The target is a NUDIX hydrolase from Paenibacillus, possibly a single domain of the full protein. The site considered here is a stretch of β-sheet and its neighbouring loops, presenting a mixture of aromatic, aliphatic and charged side chains.

Target sequence: MIWIRQGKGLGSMKILKEIYERELQLSQKDNSHRRHGSRYWLCRDSRAVIRNHEGKTAIIHRKQDDCYTLPGGGILEGEDAISALKRGIMEELGSQIQLVGELGLIIEYRDEQELMHFCYGFAVQTKNTAEMQRAGLLSHKDNTEHDRLLWLNPQEAITTMAEHQPSSYTGKFVQLRDSTFLRRCLQV

The starting design is a 65-residue minibinder, which the modelling cannot place on the target with confidence.

Starting sequence: MADFEVRIRIEQKPDKKRLEVTAEKEDGSGEPLTRTFDTPASDNFNPEVYLEIAGIIAERLKRLL

The two are predicted to dock like this:
């Protein structure tokens, strides 16, 4: 047991948004902010608004949940958020990246799943060297039955996410979260 | 400006690790707020990660007070 008296928080990244089921019109359930303890399983994730040297940004259509999401990855045991991001983007896009800045933390309260999801958002840029460019998993696929990588101008990426309506529980959370990061980074 | 007391409890059980964060105002106004979080015992969150998460949660709880 650790006892800490504190006039100021200990967090390193500012909370950009908290997403509740009510915001996603997951009907009748009023998950208005509860004052009593809730029990959650914790998961951590890292996502990036990535730009290439043409100024385009990447979004991924996830077939399983029918949602658009940012590239990235879940944070593994012993791994920090930036390491997870680099690993995930290398796996998905085959790209090395340079960190530009932090966008913030988004917390999802997936109460039906008893899950609290911490997602660290970053702004990054692709490194443009011949030795660093290689194909990722999404670059090798021809749109068969897998997720699709899209490189879009920033406004097109924002519009694509904003106009799409995922039907799944998970897709609704993920798309609102990632569209929030996208707007934060790309709208001035 | 009110000071806050934050209590962090970490328990390791055979099947899970539990993080409990409680915040209350030192002047005694209002009720304490508590959040409880579980991770699988196989997920080895190091103490620094737990403290980071606890700090984030404490800031949110203080805003609710």
């Amino acid at each position: 047991m650790i006892w800490i008296r504190q006039g100021k928080g200990l967090g390193s990244m500012k909370i950009l948004k908290e997403i509740y089921e009510r915001e996603l019109q997951l009907s009748q359930k009023d998950n208005s902010h509860r004052r009593h303890g809730s029990r959650y399983w914790l998961c951590r994730d890292s996502r990036a608004v990535i730009r290439n040297h043409e100024g385009k940004t990447a979004i991924i259509h996830r077939k399983q949940d029918d949602c658009y999401t940012l590239p990235g990855g879940g944070i593994l045991e012993g791994e920090d958020a930036i390491s997870a991001l680099k690993r995930g983007i290398m796996e998905e896009l085959g790209s090395q990246i340079q960190l530009v800045g932090e966008l913030g933390l988004i917390i999802e309260y997936r109460d039906e799943q008893e899950l609290m999801h911490f997602c660290y958002g970053f702004a990054v840029q692709t490194k443009n060297t011949a030795e660093m460019q290689r194909a990722g998993l999404l670059s090798h696929k021809d749109n068969t039955e897998h997720d699709r990588l899209l490189w879009l101008n920033p406004q097109e990426a924002i519009t694509t996410m904003a106009e799409h309506q995922p039907s799944s529980y998970t897709g609704k959370f993920v798309q609102l979260r990632d569209s929030t990061f996208l707007r934060r980074c790309l709208q001035v | 400006m009110a000071d806050f007391e934050v209590r962090i409890r970490i328990e390791q059980k055979p099947d899970k690790k539990r993080l409990e964060v409680t915040a209350e105002k030192e002047d005694g106004s209002g009720e304490p707020l508590t959040r409880t979080f579980d991770t699988p015992a196989s997920d080895n969150f190091n103490p620094e990660v737990y403290l980071e998460i606890a700090g984030i949660i404490a800031e949110r709880l203080k805003r609710l007070l």

Every structure and binding effect below is computed, and is best read as a plausible estimate that no experiment has checked. Each trial modifies the current lead, initially the starting design, and is compared with it. All substitutions are in the binder.

Trial 1 introduces Glu52Tyr in the helix. As far as binding the target goes, it is predicted to be detrimental. An aromatic ring replaces a charge, but neither version docks reliably, so no contact explains the decline.

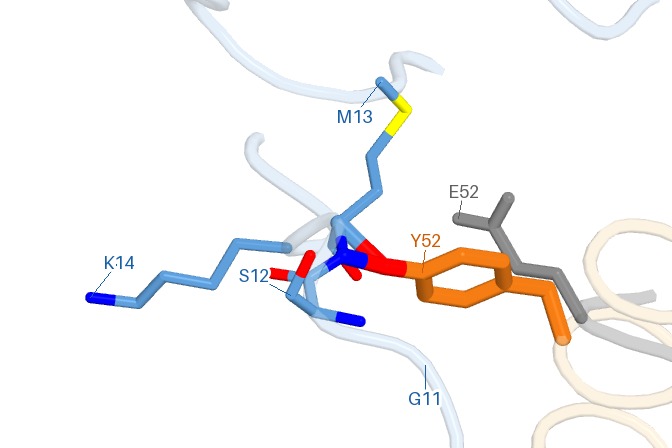
Glu52Tyr near target Gly11 to Lys14, with the old binder overlaid on the new pose; in all close-ups the old side chain is gray, the new one orange and target residues blue. In every panel, a dashed line is a polar contact in that particular model; the text counts only contacts that most of the models share.

When introduced together in trial 2, Phe4Tyr, Asn44Asp, Glu52Ala and Arg60Glu impair predicted binding. The set makes the binder more acidic overall, but its placement stays uncertain and the cause cannot be traced.

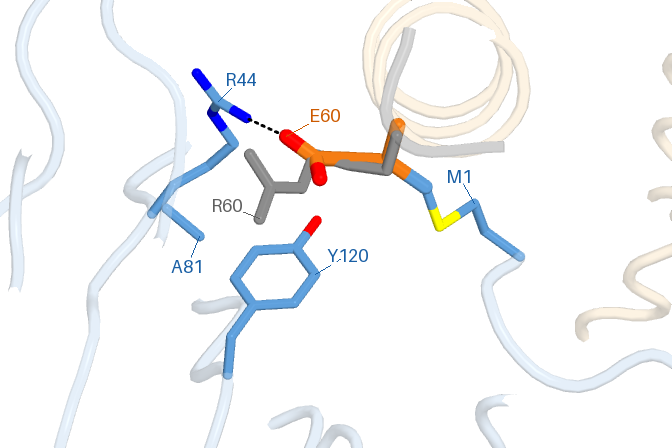
Arg60Glu with target Met1, Arg44, Ala81 and Tyr120, the old binder overlaid on the new pose.

In trial 3, Thr36Ile renders the binder neither more nor less potent in predicted binding. A pose does emerge: Ile36, in the third strand, forms backbone hydrogen bonds with target Ser38 and Tyr40 and rests against target Arg39. This resembles pairing along a sheet edge, but the substitution is not retained.

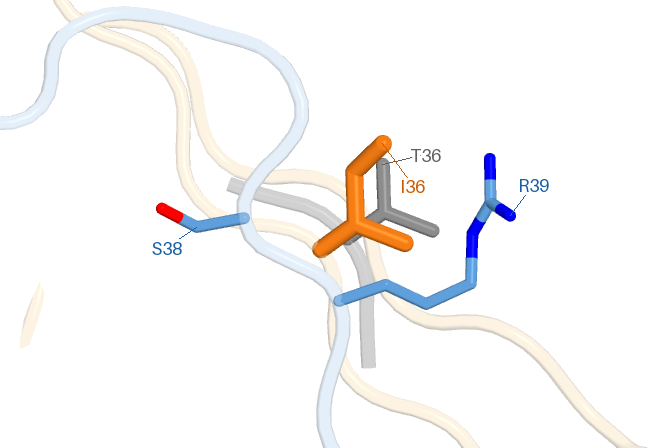
Thr36Ile beside target Ser38 and Arg39.

Trial 4 combines Phe4Trp, Glu26Lys, Leu51Ile and Glu59Gln, and the computed effect on binding is detrimental. These changes, spread over the first strand, a loop and the helix, leave no dependable interface to interpret.

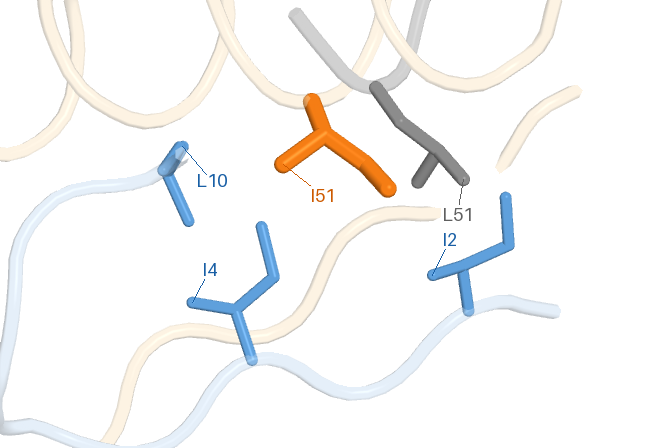
Leu51Ile with target Ile2, Ile4 and Leu10.

Introduced in trial 5, Arg18Met, Phe37Met, Asp43Tyr and Phe45Val are expected to impair binding. Two charges disappear and two phenylalanines become aliphatic, but with the docking unresolved, no single change can be blamed.

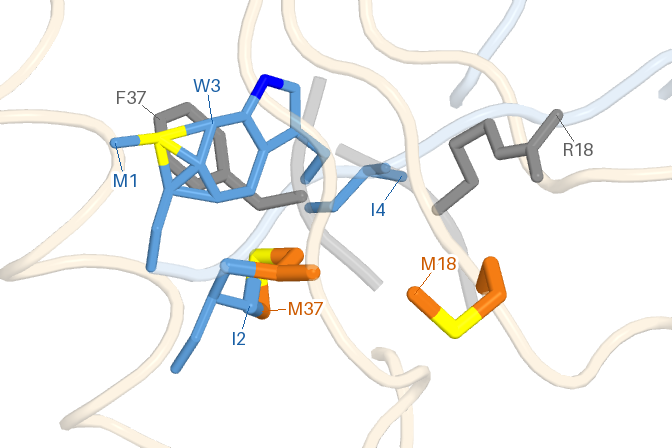
Phe37Met and Arg18Met with target Met1 to Ile4, the old binder overlaid on the new pose.

In trial 6, Val6Gln, Leu33Asp, Leu51Thr and Gly55Met render the binder less potent in the model. Three hydrophobic residues become polar, which might disturb the binder's own core, although there is no trustworthy pose to consult.

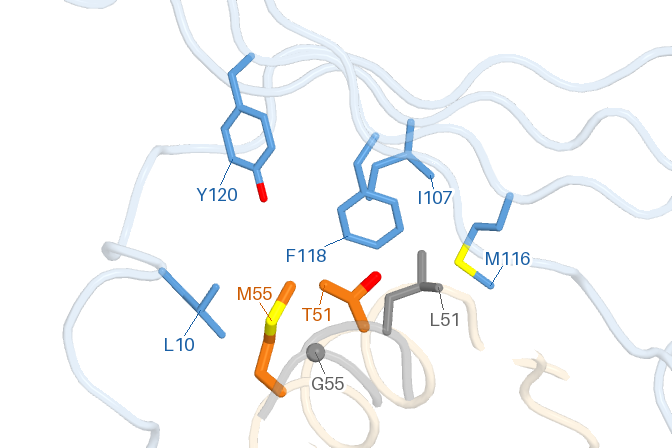
Leu51Thr and Gly55Met with target Leu10, Met116 and Phe118, the old binder overlaid on the new pose.

Trial 7 brings Phe4Gln, Asp38Tyr, Asn44Ile and Ile57Phe, which are collectively detrimental to predicted binding. The binder again finds no definite position, leaving the result unexplained and the starting design in place.

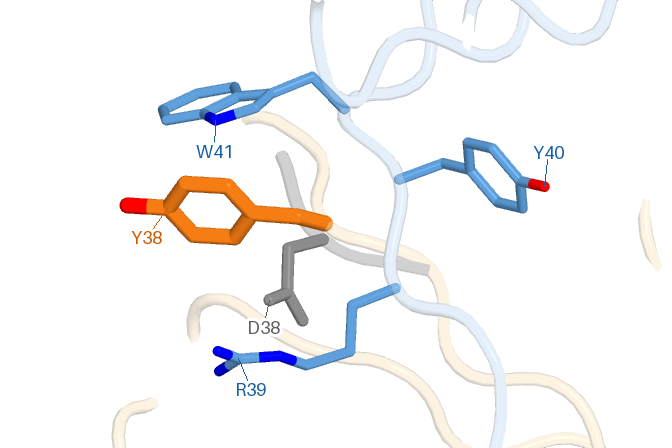
Asp38Tyr with target Arg39, Tyr40 and Trp41.

When introduced in trial 8, Phe37Leu and Asn46Pro greatly improve predicted binding. The binder now docks, with Leu37 of the third strand nestled among target Tyr40, Leu42, Met116 and Phe118. Leucine may fit this hydrophobic patch more easily than a rigid ring does. Pro46 makes no persistent target contact but could stiffen the loop before the helix. Their contributions cannot be separated, and both enter the current lead.

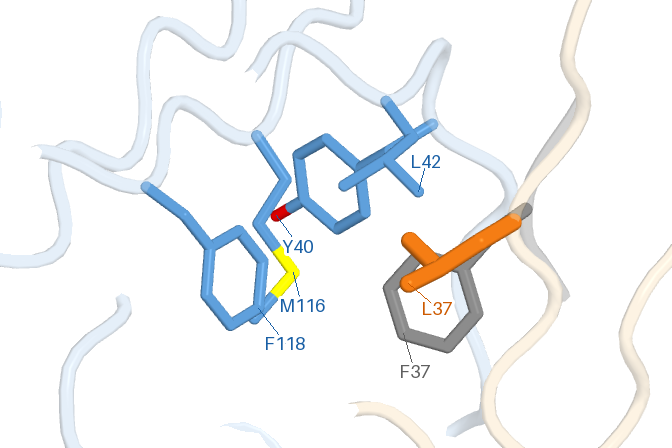
Phe37Leu among target Tyr40, Leu42, Met116 and Phe118.

In trial 9, Val6Asn and Glu59Val render the binder far less potent by prediction. In the current lead, Val6 of the first strand only grazes target Trp3, Ile4 and Arg5, while helical Glu59 brushes target Gly9 and Leu10. Such light contacts hardly explain why the pose dissolves; asparagine, a poor strand former, may instead unsettle the fold.

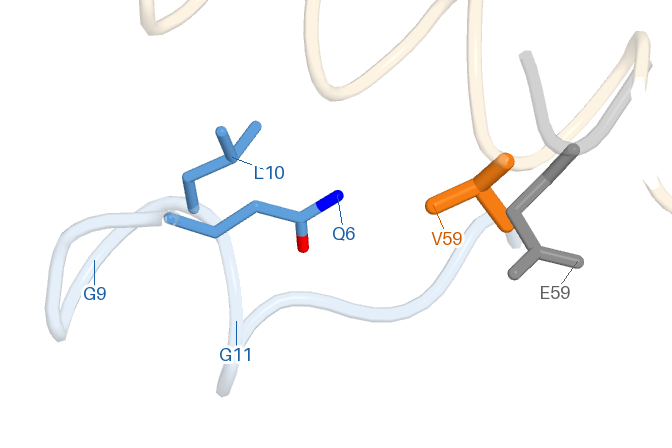
Glu59Val near target Gln6, Gly9, Leu10 and Gly11.

Trial 10 tests Ile56Trp, which is strongly detrimental to modelled binding. Ile56 projects from the helix onto target Ile15, Leu105 and Phe118, whereas the tryptophan variant has no reliable placement. The indole is probably too bulky here, suggesting that shape matters as well as hydrophobicity.

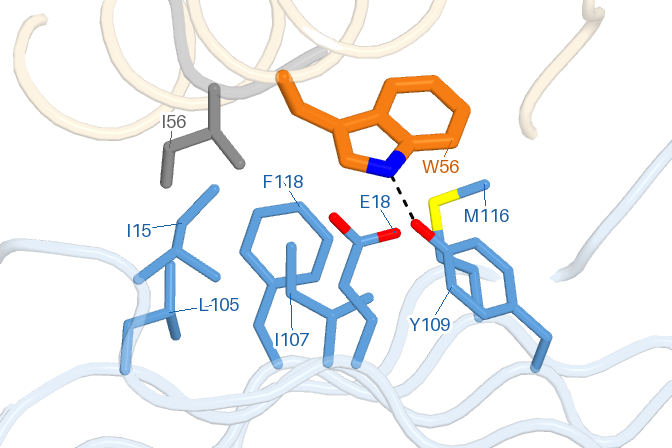
Ile56Trp with target Ile15, Leu105, Ile107 and Phe118.

When introduced in trial 11, Asp43Gln improves predicted binding. Neither side chain at this loop position holds a steady target contact, and neighbouring Asn44 loses its packing against target Glu77, so the contacts do not explain the gain. Removing a negative charge near that glutamate may ease repulsion. Gln43 joins the current lead.

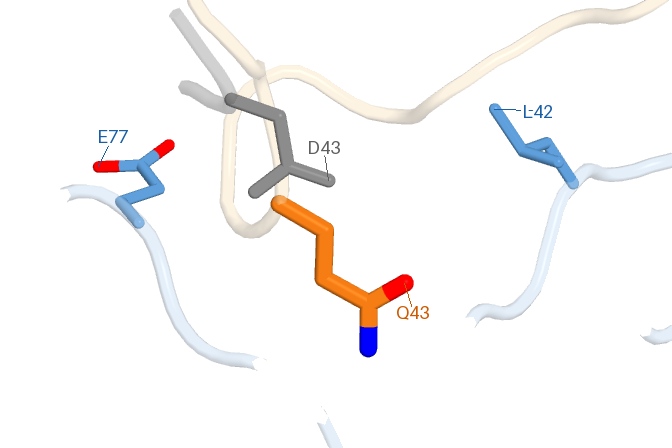
Asp43Gln near target Leu42 and Glu77.

In trial 12, Asp38Glu, Thr39Leu, Ser42Arg and Ile56His render the binder much less potent in the calculation. Beforehand, Asp38 pairs its backbone with target Tyr40 and Leu42 and leans on Trp41. Binder Thr39 meets target Leu42, Ser42 skims target Glu77, and Ile56 covers target Leu105 and Phe118. Afterwards no dependable pose remains. A polar imidazole on a hydrophobic surface is one plausible cause, though the strand changes could also matter.

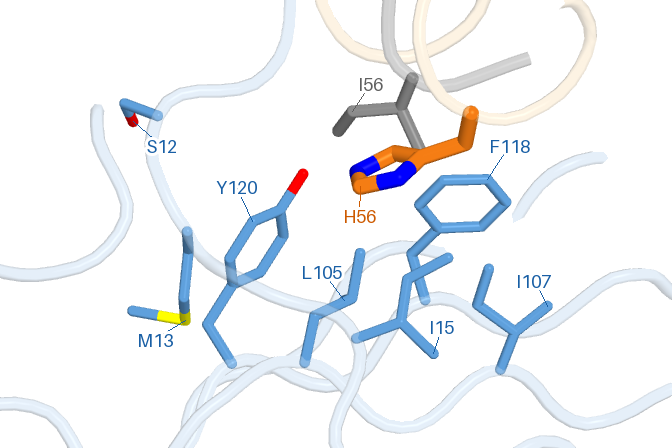
Ile56His with target Ile15, Leu105, Ile107 and Phe118.

Trial 13 pairs Thr39Val with Glu52Tyr, a combination computed to be detrimental. Val39 keeps threonine's contact with target Leu42. Where Glu52 only just reaches target Arg44 and Tyr120, Tyr52 hydrogen-bonds to the target's Met13 backbone and lies against its Ile15, Leu105 and Phe118. The binder shifts, gaining contacts that include a salt bridge from Glu48 to target Arg44. However, binder Leu33, Arg35 and Phe45 lose their packing against target Arg35, Tyr40 and Leu42, respectively, which may outweigh the gains.

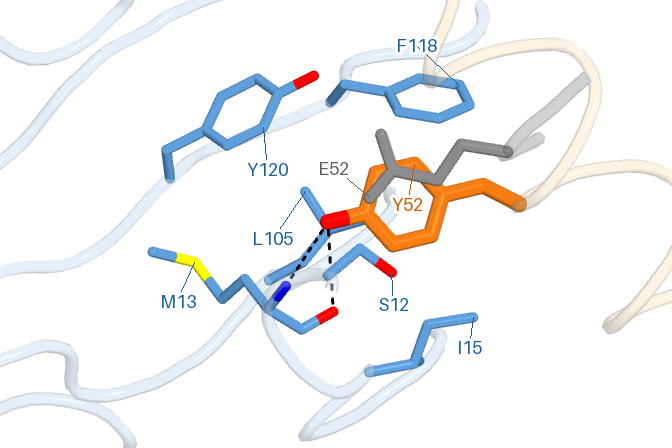
Glu52Tyr with target Met13, Ile15, Leu105 and Phe118, the old binder overlaid on the new pose.

When introduced in trial 14, Leu33Tyr, Arg35Gln, Leu37Tyr and Glu52Gln impair modelled binding. In a shifted pose, Tyr33 moves from target Arg35 to His36 and Gly37, Gln35 leaves target Tyr40 and Met116 to hydrogen-bond with the Ser38 backbone, and Gln52 hydrogen-bonds to target Tyr109. Tyr37 keeps target Met116 but gives up Leu42 and Phe118, and binder Ile53 also leaves Phe118. The new hydrogen bonds apparently cannot compensate for the lost hydrophobic packing.

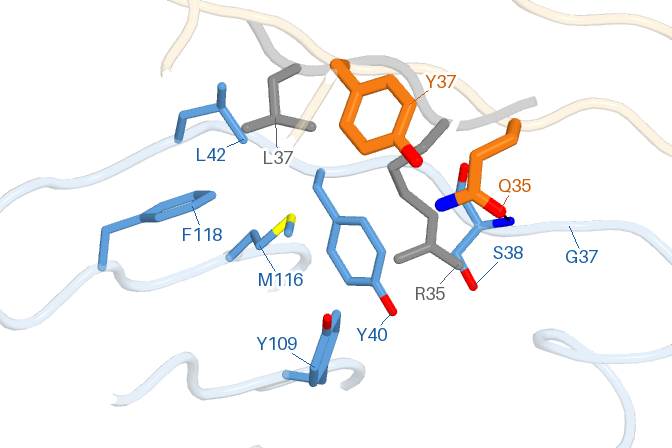
Arg35Gln and Leu37Tyr with target Ser38, Tyr40, Leu42, Met116 and Phe118.

In trial 15, Glu52Tyr alone renders the binder far less potent in predicted binding. Glutamate's marginal contacts with target Arg44 and Tyr120 give way to an uncertain pose. Since the decline is milder in trial 13, Val39 may help the binder accommodate the ring.

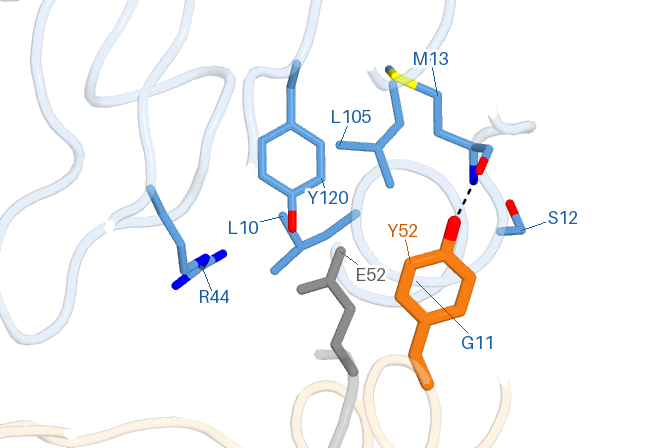
Glu52Tyr with target Leu10, Met13, Arg44 and Tyr120.

Trial 16 combines Arg35Ile, Thr36Ile, Thr39Val and Glu52Tyr, and the predicted effect on binding is beneficial. Ile35 retains arginine's contact with target Tyr40, though not Met116. Ile36 preserves the backbone pairing with target Ser38 and Tyr40 and the packing against Arg39, while Val39 stays on target Leu42. As the binder shifts, Tyr52 settles against target Leu10 and Gly11 and hydrogen-bonds to the Met13 backbone, replacing glutamate's faint contacts. Binder Gln43 gains a hydrogen bond to target Arg44 and Phe45 reaches target Leu10, although some packing is lost, including Val49 against target Arg44.

Only the two isoleucines distinguish this design from that of trial 13, so one or both make the difference. Being β-branched and hydrophobic, they may firm up the paired strand in a position that leaves room for tyrosine. All four substitutions are kept.

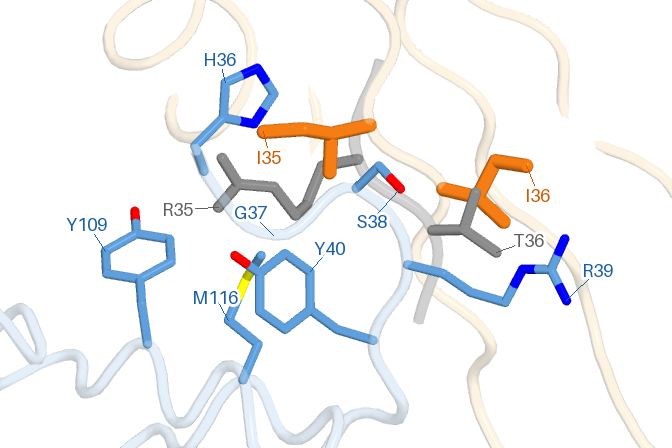
Arg35Ile and Thr36Ile with target Ser38, Arg39, Tyr40 and Met116.

This design is the best overall, with a confidently modelled interface and far better predicted binding than the start. It carries Arg35Ile, Thr36Ile, Phe37Leu, Thr39Val, Asp43Gln, Asn46Pro and Glu52Tyr.

Final sequence: MADFEVRIRIEQKPDKKRLEVTAEKEDGSGEPLTIILDVPASQNFPPEVYLYIAGIIAERLKRLL

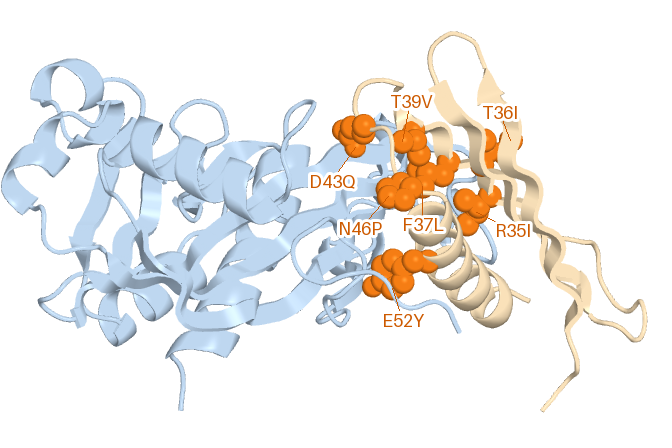
The final complex, with the target pale blue, the binder pale orange and side chains that differ from the start as orange spheres.

For this target, the predictions favor a binder strand that pairs with the sheet edge, using the backbone at positions 36 and 38 to engage target Ser38, Tyr40 and Leu42. Branched aliphatic side chains suit binder positions 35, 36, 37 and 39, with Leu37 covering target Tyr40, Leu42 and Met116. The adjoining loop does best with neutral glutamine at 43 and proline at 46, while Phe45 spans target Leu10, Leu42 and Arg44.

On the helix, the favored design uses isoleucines at 53, 56 and 57 to cover target Leu10, Ile15, Ile107, Met116 and Phe118. At the rim, binder Arg60 lies against target Tyr20 and Tyr109, and Arg63 forms a salt bridge with target Glu18, although neither contribution is tested alone. Tyrosine at 52 is favored only alongside the remodelled strand. The predictions argue against tryptophan at 56 and, less firmly because other changes accompany them, against histidine at 56, aromatic rings at 37 and polar residues at 6. They also caution against trading hydrophobic packing on the sheet for peripheral polar contacts.